Nanobody variants against a RelE/StbE family addiction module toxin

Target, a RelE/StbE family addiction module toxin from Bacillota: MQRKRLQNSGRIIDVKHYTVEITNEALADMEQLYDHIAYVLQAPENAMDQYNRIADAILTLDTMAERIRIMESGPERNKGMRRLLVDNYSVFFVIQGDKAIVTDVLYSASDIESRLKG

Starting nanobody, numbered sequentially along the chain: QVQLVESGGGMVQPGGSLRLSCAASGFPFSTGWMHWVRRAPGKGPEWVSTINTDGGGSYYADSVKGRFTISRDNAKNTLYLQMNSLKPEDTALYYCAKLKPGPIRSRDDLFYWGQGTQVTVSS

Structure prediction before any mutation:
Amino acid sequence: MQRKRLQNSGRIIDVKHYTVEITNEALADMEQLYDHIAYVLQAPENAMDQYNRIADAILTLDTMAERIRIMESGPERNKGMRRLLVDNYSVFFVIQGDKAIVTDVLYSASDIESRLKG
Amino acid sequence: QVQLVESGGGMVQPGGSLRLSCAASGFPFSTGWMHWVRRAPGKGPEWVSTINTDGGGSYYADSVKGRFTISRDNAKNTLYLQMNSLKPEDTALYYCAKLKPGPIRSRDDLFYWGQGTQVTVSS
Repeated sequence: MQRKRLQNSGRIIDVKHYTVEITNEALADMEQLYDHIAYVLQAPENAMDQYNRIADAILTLDTMAERIRIMESGPERNKGMRRLLVDNYSVFFVIQGDKAIVTDVLYSASDIESRLKG
Repeated sequence: QVQLVESGGGMVQPGGSLRLSCAASGFPFSTGWMHWVRRAPGKGPEWVSTINTDGGGSYYADSVKGRFTISRDNAKNTLYLQMNSLKPEDTALYYCAKLKPGPIRSRDDLFYWGQGTQVTVSS
């Protein structure tokens, strides 16, 4: 009598989990967006709401990172950069092994080229 | 390693005042934004106040505006919260917080936290 052990083969239930990490540069970006909304726009509660929505979206990368396609063009494609859109902000990250590493949080496309040329 | 140690909490009557302190070590204090967050009994975290690196910008939740003042002394690596006109609704465990790089599994993992200092406002 042979007992077949159910392997975690994963087709239906095998969701790869990533360790989500945030760099110092991305944290500085989050502080700058907070400062802009709270200080320049004089809307500190909106700043906290935006911060929380961005944080929640970043946390979803633990299961969602692989589903977000690498950006289609430019040097960002060659670096394996991926973009998660949250309201008017873009969260940029790369996958390295079991990690989803958030490297930038930028407002609008107009800043993207200058921040990502490094 | 980053350490944040809050102090200055206690019991006070409505209308009273307290000054909280947060002693910080293990990071360049003058380069980081600092926050006060509180947790009332049975409730989740509530942001109270934020101060930028040099104290030039400070921000407050509507519930504490005009009553609380955040400040910092970068020479002493200390964050402060002056709390005036205290109300029973201000009763909470008060934490100072700083953004943390690295792995996160929840919003709380985005911050280093102290152990908190209890503020109790009652008649």

All structures and binding outcomes described here were predicted by computation, and none was measured.

Round 1. The binder mutation Y59->K, in CDR2, was predicted to impair binding. The tyrosine had rested against target Y34, A38 and Y39 and hydrogen-bonded to target D35. The lysine variant could not be placed reliably, so its contacts were unknown, but losing a ring from this aromatic patch was a plausible cost. The starting design remained the incumbent.

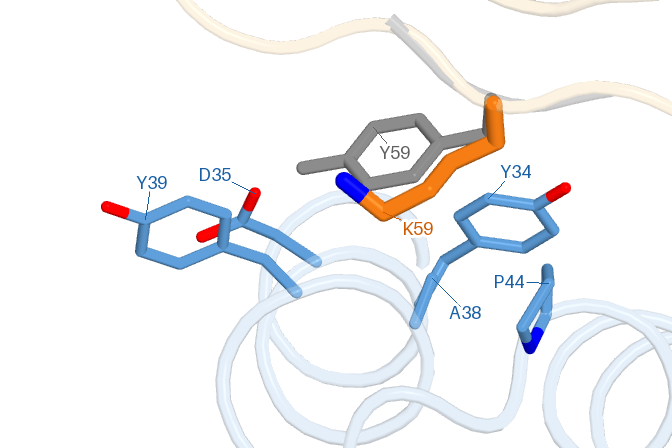
Y59->K laid onto the earlier design's pose, with the old side chain gray, the new one orange and target Y34, D35, A38, Y39 and P44 blue. These views use one predicted model apiece and draw its polar contacts as dashes; the text goes by what most predictions agree on, which may be fewer bonds.

Round 2. With K100->R in CDR3, predicted affinity rose sharply, and the variant became the incumbent. Lysine and arginine both only grazed target L27, while binder framework residue D62 gained a backbone hydrogen bond to target E45. The contacts at position 100 did not explain so large a gain.

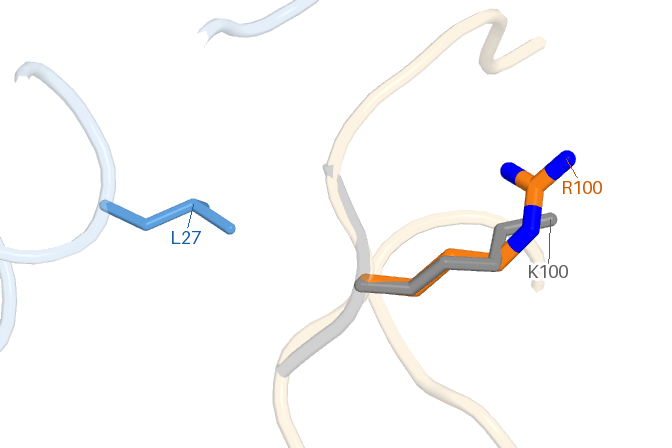
K100->R beside target L27.

Round 3. L99->I in CDR3 was predicted to impair binding severely. Leucine had reached target L27, E31 and Y51, whereas isoleucine kept only L27, and binder P103 lost contact with target T19. Isoleucine is just as hydrophobic but branches closer to the backbone, so the problem was probably its shape.

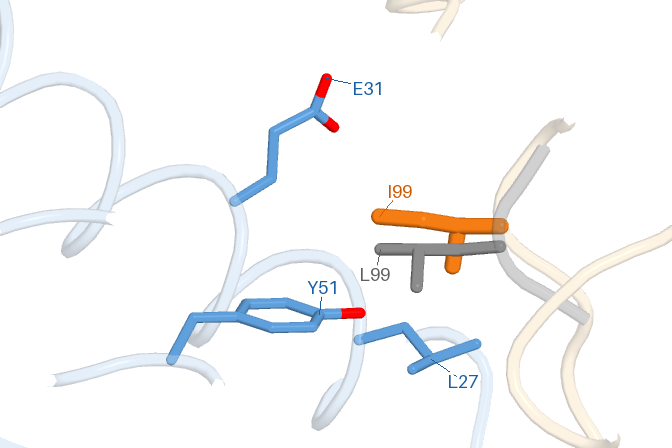
L99->I with target L27, E31 and Y51.

Round 4. Y59->L in CDR2 lowered predicted affinity. Leucine still touched target Y34 and met P44 and M48, but gave up A38, Y39 and the hydrogen bond to D35. Binder T50, D62 and P103 also lost their respective contacts with target Y34, E45 and T19. Together with round 1, this suggested that the site suited a ring bearing a hydroxyl, which neither replacement supplied.

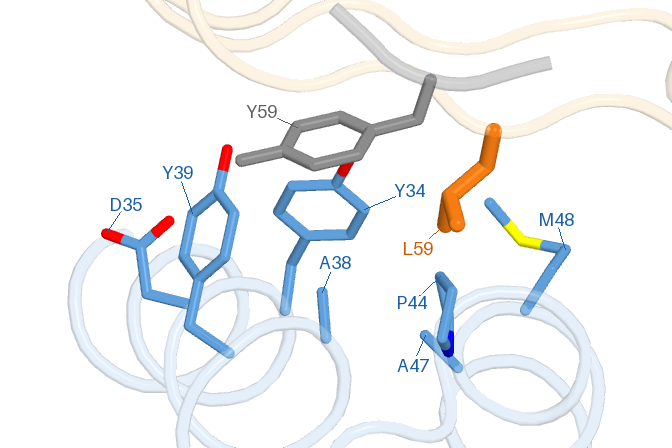
Y59->L among target Y34, D35, A38, Y39, P44 and M48.

Round 5. After R100->W in CDR3, predicted affinity fell. Despite its size, tryptophan only brushed target I22 and L27. Binder P101 gained contact with target T23, but binder T50 parted from target Y34 and binder I104 from target I22. The bulky ring may have shifted the fit while burying little surface of its own.

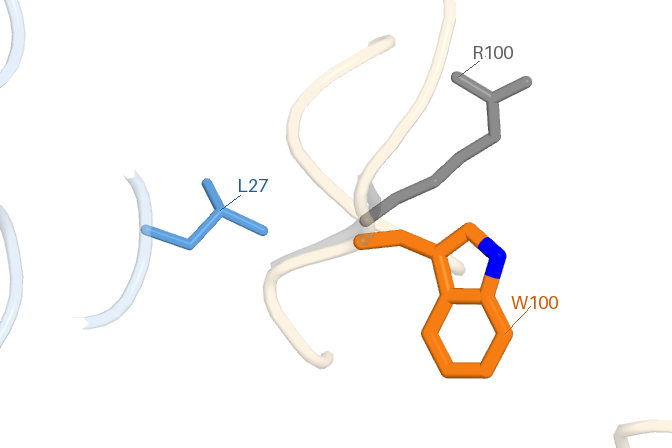
R100->W beside target L27.

Round 6. F111->L in CDR3 was predicted to impair binding. Phenylalanine had lain against target Y51, and leucine found no lasting partner. Contacts of binder P103 with target T19 and binder I104 with target I22 disappeared too. Reaching Y51 from this position probably required the longer, flat aromatic side chain.

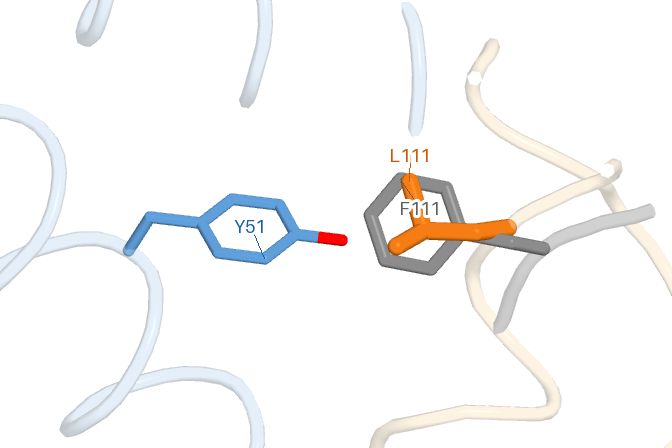
F111->L beside target Y51.

Round 7. With P101->G in CDR3, predicted affinity fell. Proline had fitted against target N24 and L27, while glycine made only glancing contact with target I22 and L27. Removing the ring took away a small nonpolar surface and probably loosened the loop as well.

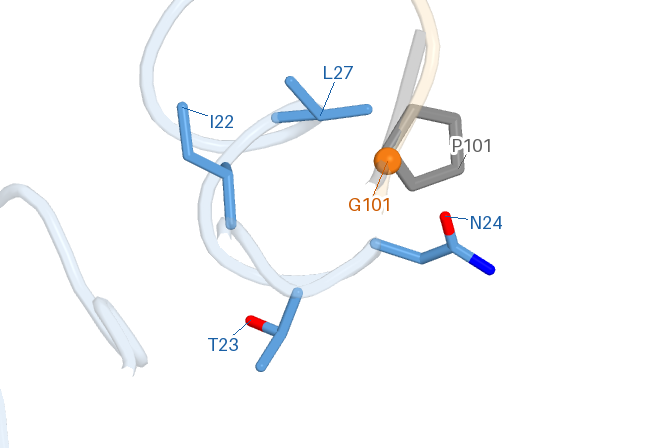
P101->G with target I22, T23, N24 and L27.

Round 8. P101->L was predicted to impair binding greatly. No dependable bound arrangement emerged to compare with proline's contacts at target N24 and L27. Hydrophobicity alone seemed unable to replace proline's compact shape and its restraint on the backbone.

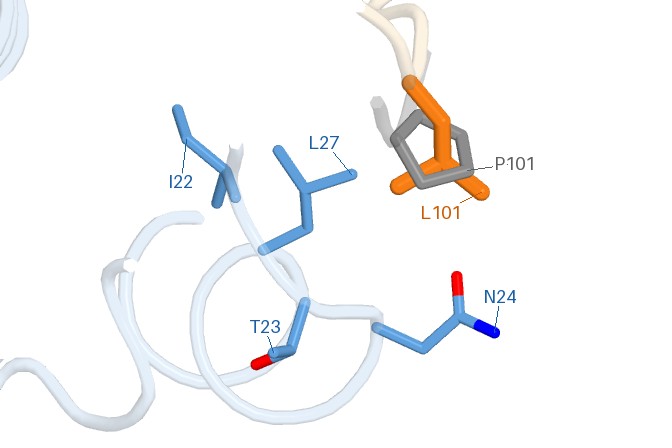
P101->L with target I22, T23, N24 and L27.

Round 9. P101->N brought a steep fall in predicted affinity. Asparagine touched target T23 and N24 but let go of L27, and binder P103 lost target T19. A polar amide is a poor partner for leucine, and all three replacements pointed to a preference for proline's small, rigid ring.

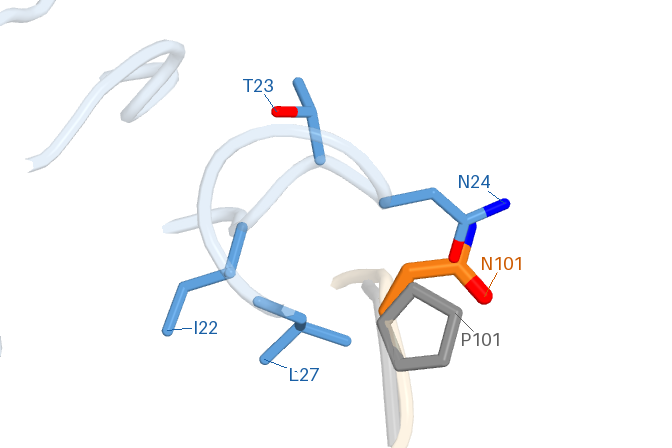
P101->N with target I22, T23, N24 and L27.

Round 10. G102->K in CDR3 was predicted to impair binding strongly. Glycine had formed a main-chain hydrogen bond with the backbone of target I22, in a strand. The variant's placement was too uncertain to assign contacts. A long side chain may have crowded this close approach, or the loop may have needed backbone angles that glycine adopts most easily.

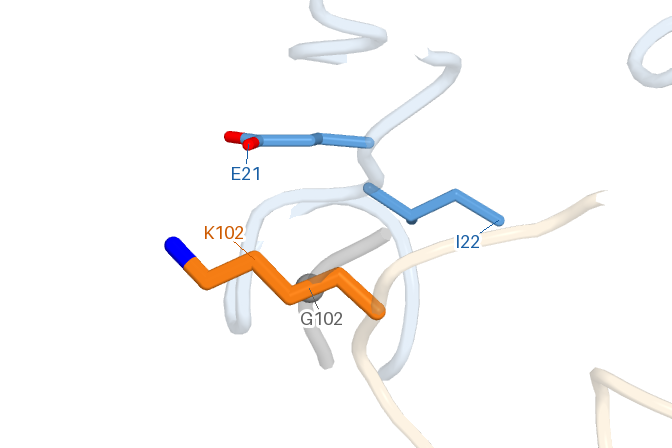
G102->K near target E21 and I22.

Round 11. After I104->V in CDR3, predicted affinity fell. Valine preserved the backbone hydrogen bond to target V20 and the contacts with target I22 and L59, but no longer nestled against V20. Being one carbon smaller, it probably left this hydrophobic site between strand and helix underfilled.

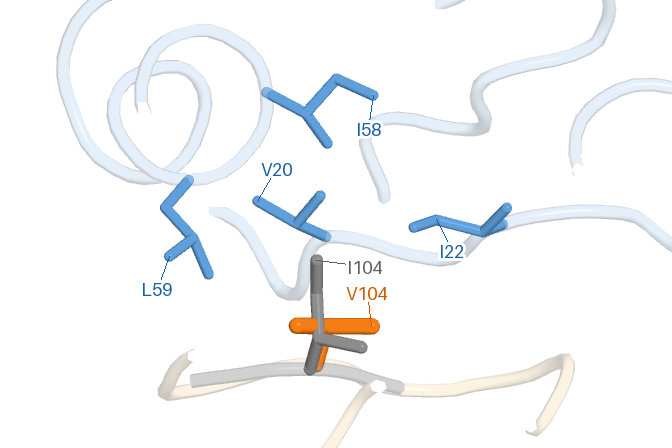
I104->V among target V20, I22, I58 and L59.

Round 12. I104->T lowered predicted affinity sharply. Threonine kept the same backbone bond as valine, touched target I22 and L59, and likewise lost the packing against V20. The contacts therefore did not explain the larger penalty. The two residues are similar in shape, so the likely extra cost was placing a hydroxyl among nonpolar side chains.

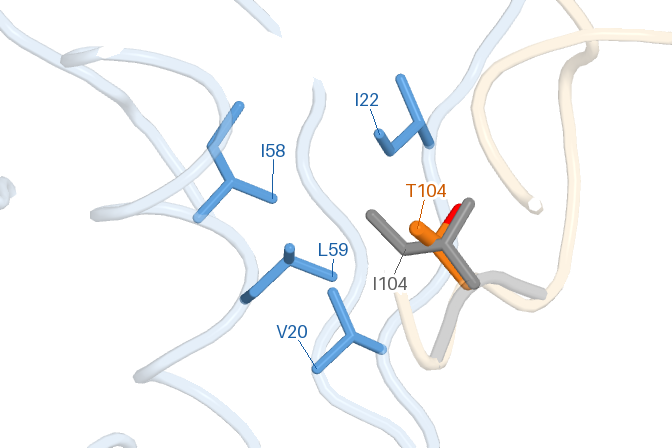
I104->T among target V20, I22, I58 and L59.

Round 13. G57->R in CDR2 was predicted to improve binding, and it joined R100 in the incumbent. Glycine had made no persistent contact. Arginine reached target D35 and Y39 and formed a salt bridge with D35, although binder P103 lost target T19. A long, positive side chain appeared well matched to an acid lying beside an aromatic ring.

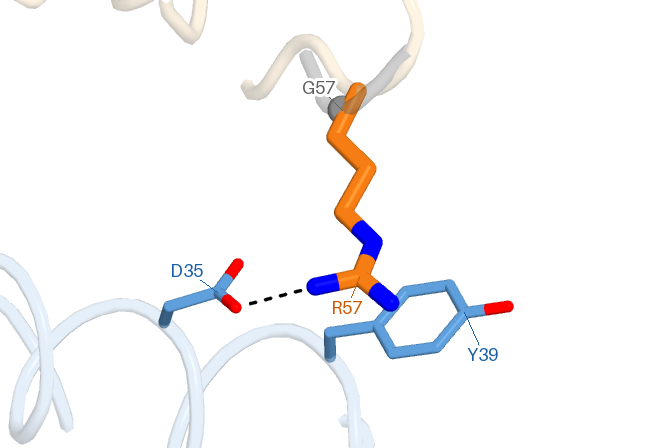
G57->R with target D35 and Y39.

Round 14. With W33->L in CDR1, predicted affinity rose, and the mutation was carried forward. Tryptophan had covered target E31, Y34 and D35. Leucine kept E31 and Y34 and added a backbone hydrogen bond to E31. Elsewhere, binder T50 gained a hydrogen bond to target Y34, binder W47 met target E45, and binder L110 met target M30. Binder R57 stopped pressing against target D35 but retained the salt bridge. The smaller side chain may have let neighboring residues settle closer to the target helix.

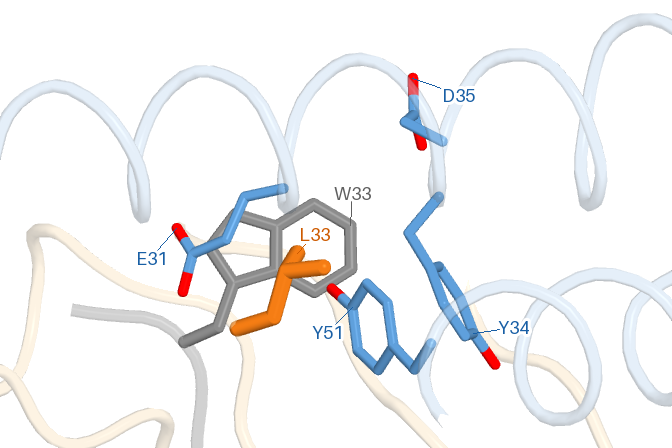
W33->L with target E31, Y34, D35 and Y51.

Round 15. P101->G, now made in the incumbent carrying L33, R57 and R100, was predicted to impair binding severely. As in round 7, proline's contacts with target N24 and L27 gave way to faint ones with I22 and L27. A new contact between binder L110 and target A55 did not compensate. The contacts left it unclear why the penalty was larger in this background.

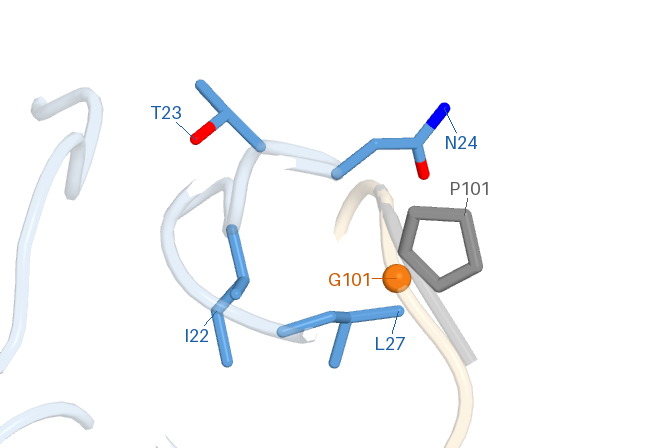
P101->G near target I22, T23, N24 and L27.

The best design carried W33->L + G57->R + K100->R, and its predicted affinity was far higher than that of the start, with a confidently modelled interface.

Final sequence: QVQLVESGGGMVQPGGSLRLSCAASGFPFSTGLMHWVRRAPGKGPEWVSTINTDGGRSYYADSVKGRFTISRDNAKNTLYLQMNSLKPEDTALYYCAKLRPGPIRSRDDLFYWGQGTQVTVSS

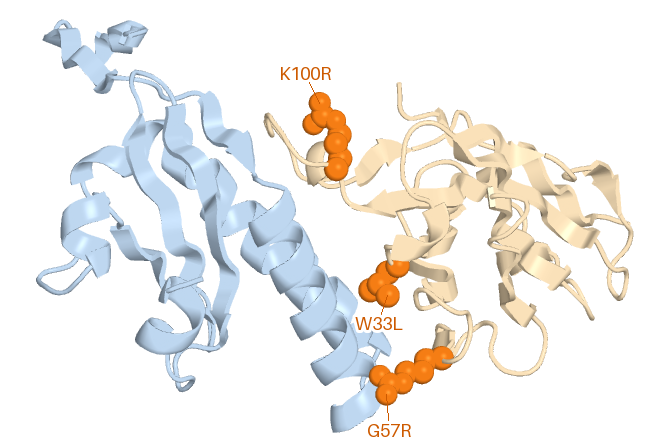
The whole final complex, with the target pale blue, the binder pale orange and the side chains that differ from the start as orange spheres.

The predictions favored a CDR3 that paired with the target's strand and covered the nonpolar surface beside it. Binder G102 and I104 supplied backbone hydrogen bonds to target I22 and V20, with glycine preferred at 102 and a full-sized hydrophobic side chain at 104. The binder also fared best with a rigid proline at 101 against target N24 and L27, leucine at 99 spanning target L27, E31 and Y51, and an aromatic ring at 111 against target Y51. Arginine was preferred at 100, for reasons its own contacts did not reveal.

Along the target helix bearing E31, Y34, D35 and Y39, the predictions favored leucine over tryptophan at binder position 33, a long positive side chain at 57, and tyrosine's ring and hydroxyl at 59. Binder H35, W47, T50, D62 and L110 also lay in the modelled interface, as did R107 with its salt bridge to target D56, but none of these was varied.

The changes to avoid, by predicted affinity, were above all replacing binder P101, putting lysine at 102, branching near the backbone at 99 and introducing polarity at 104. Smaller but clear penalties came from trimming I104 to valine, removing the ring at 59 or 111, and placing tryptophan at 100.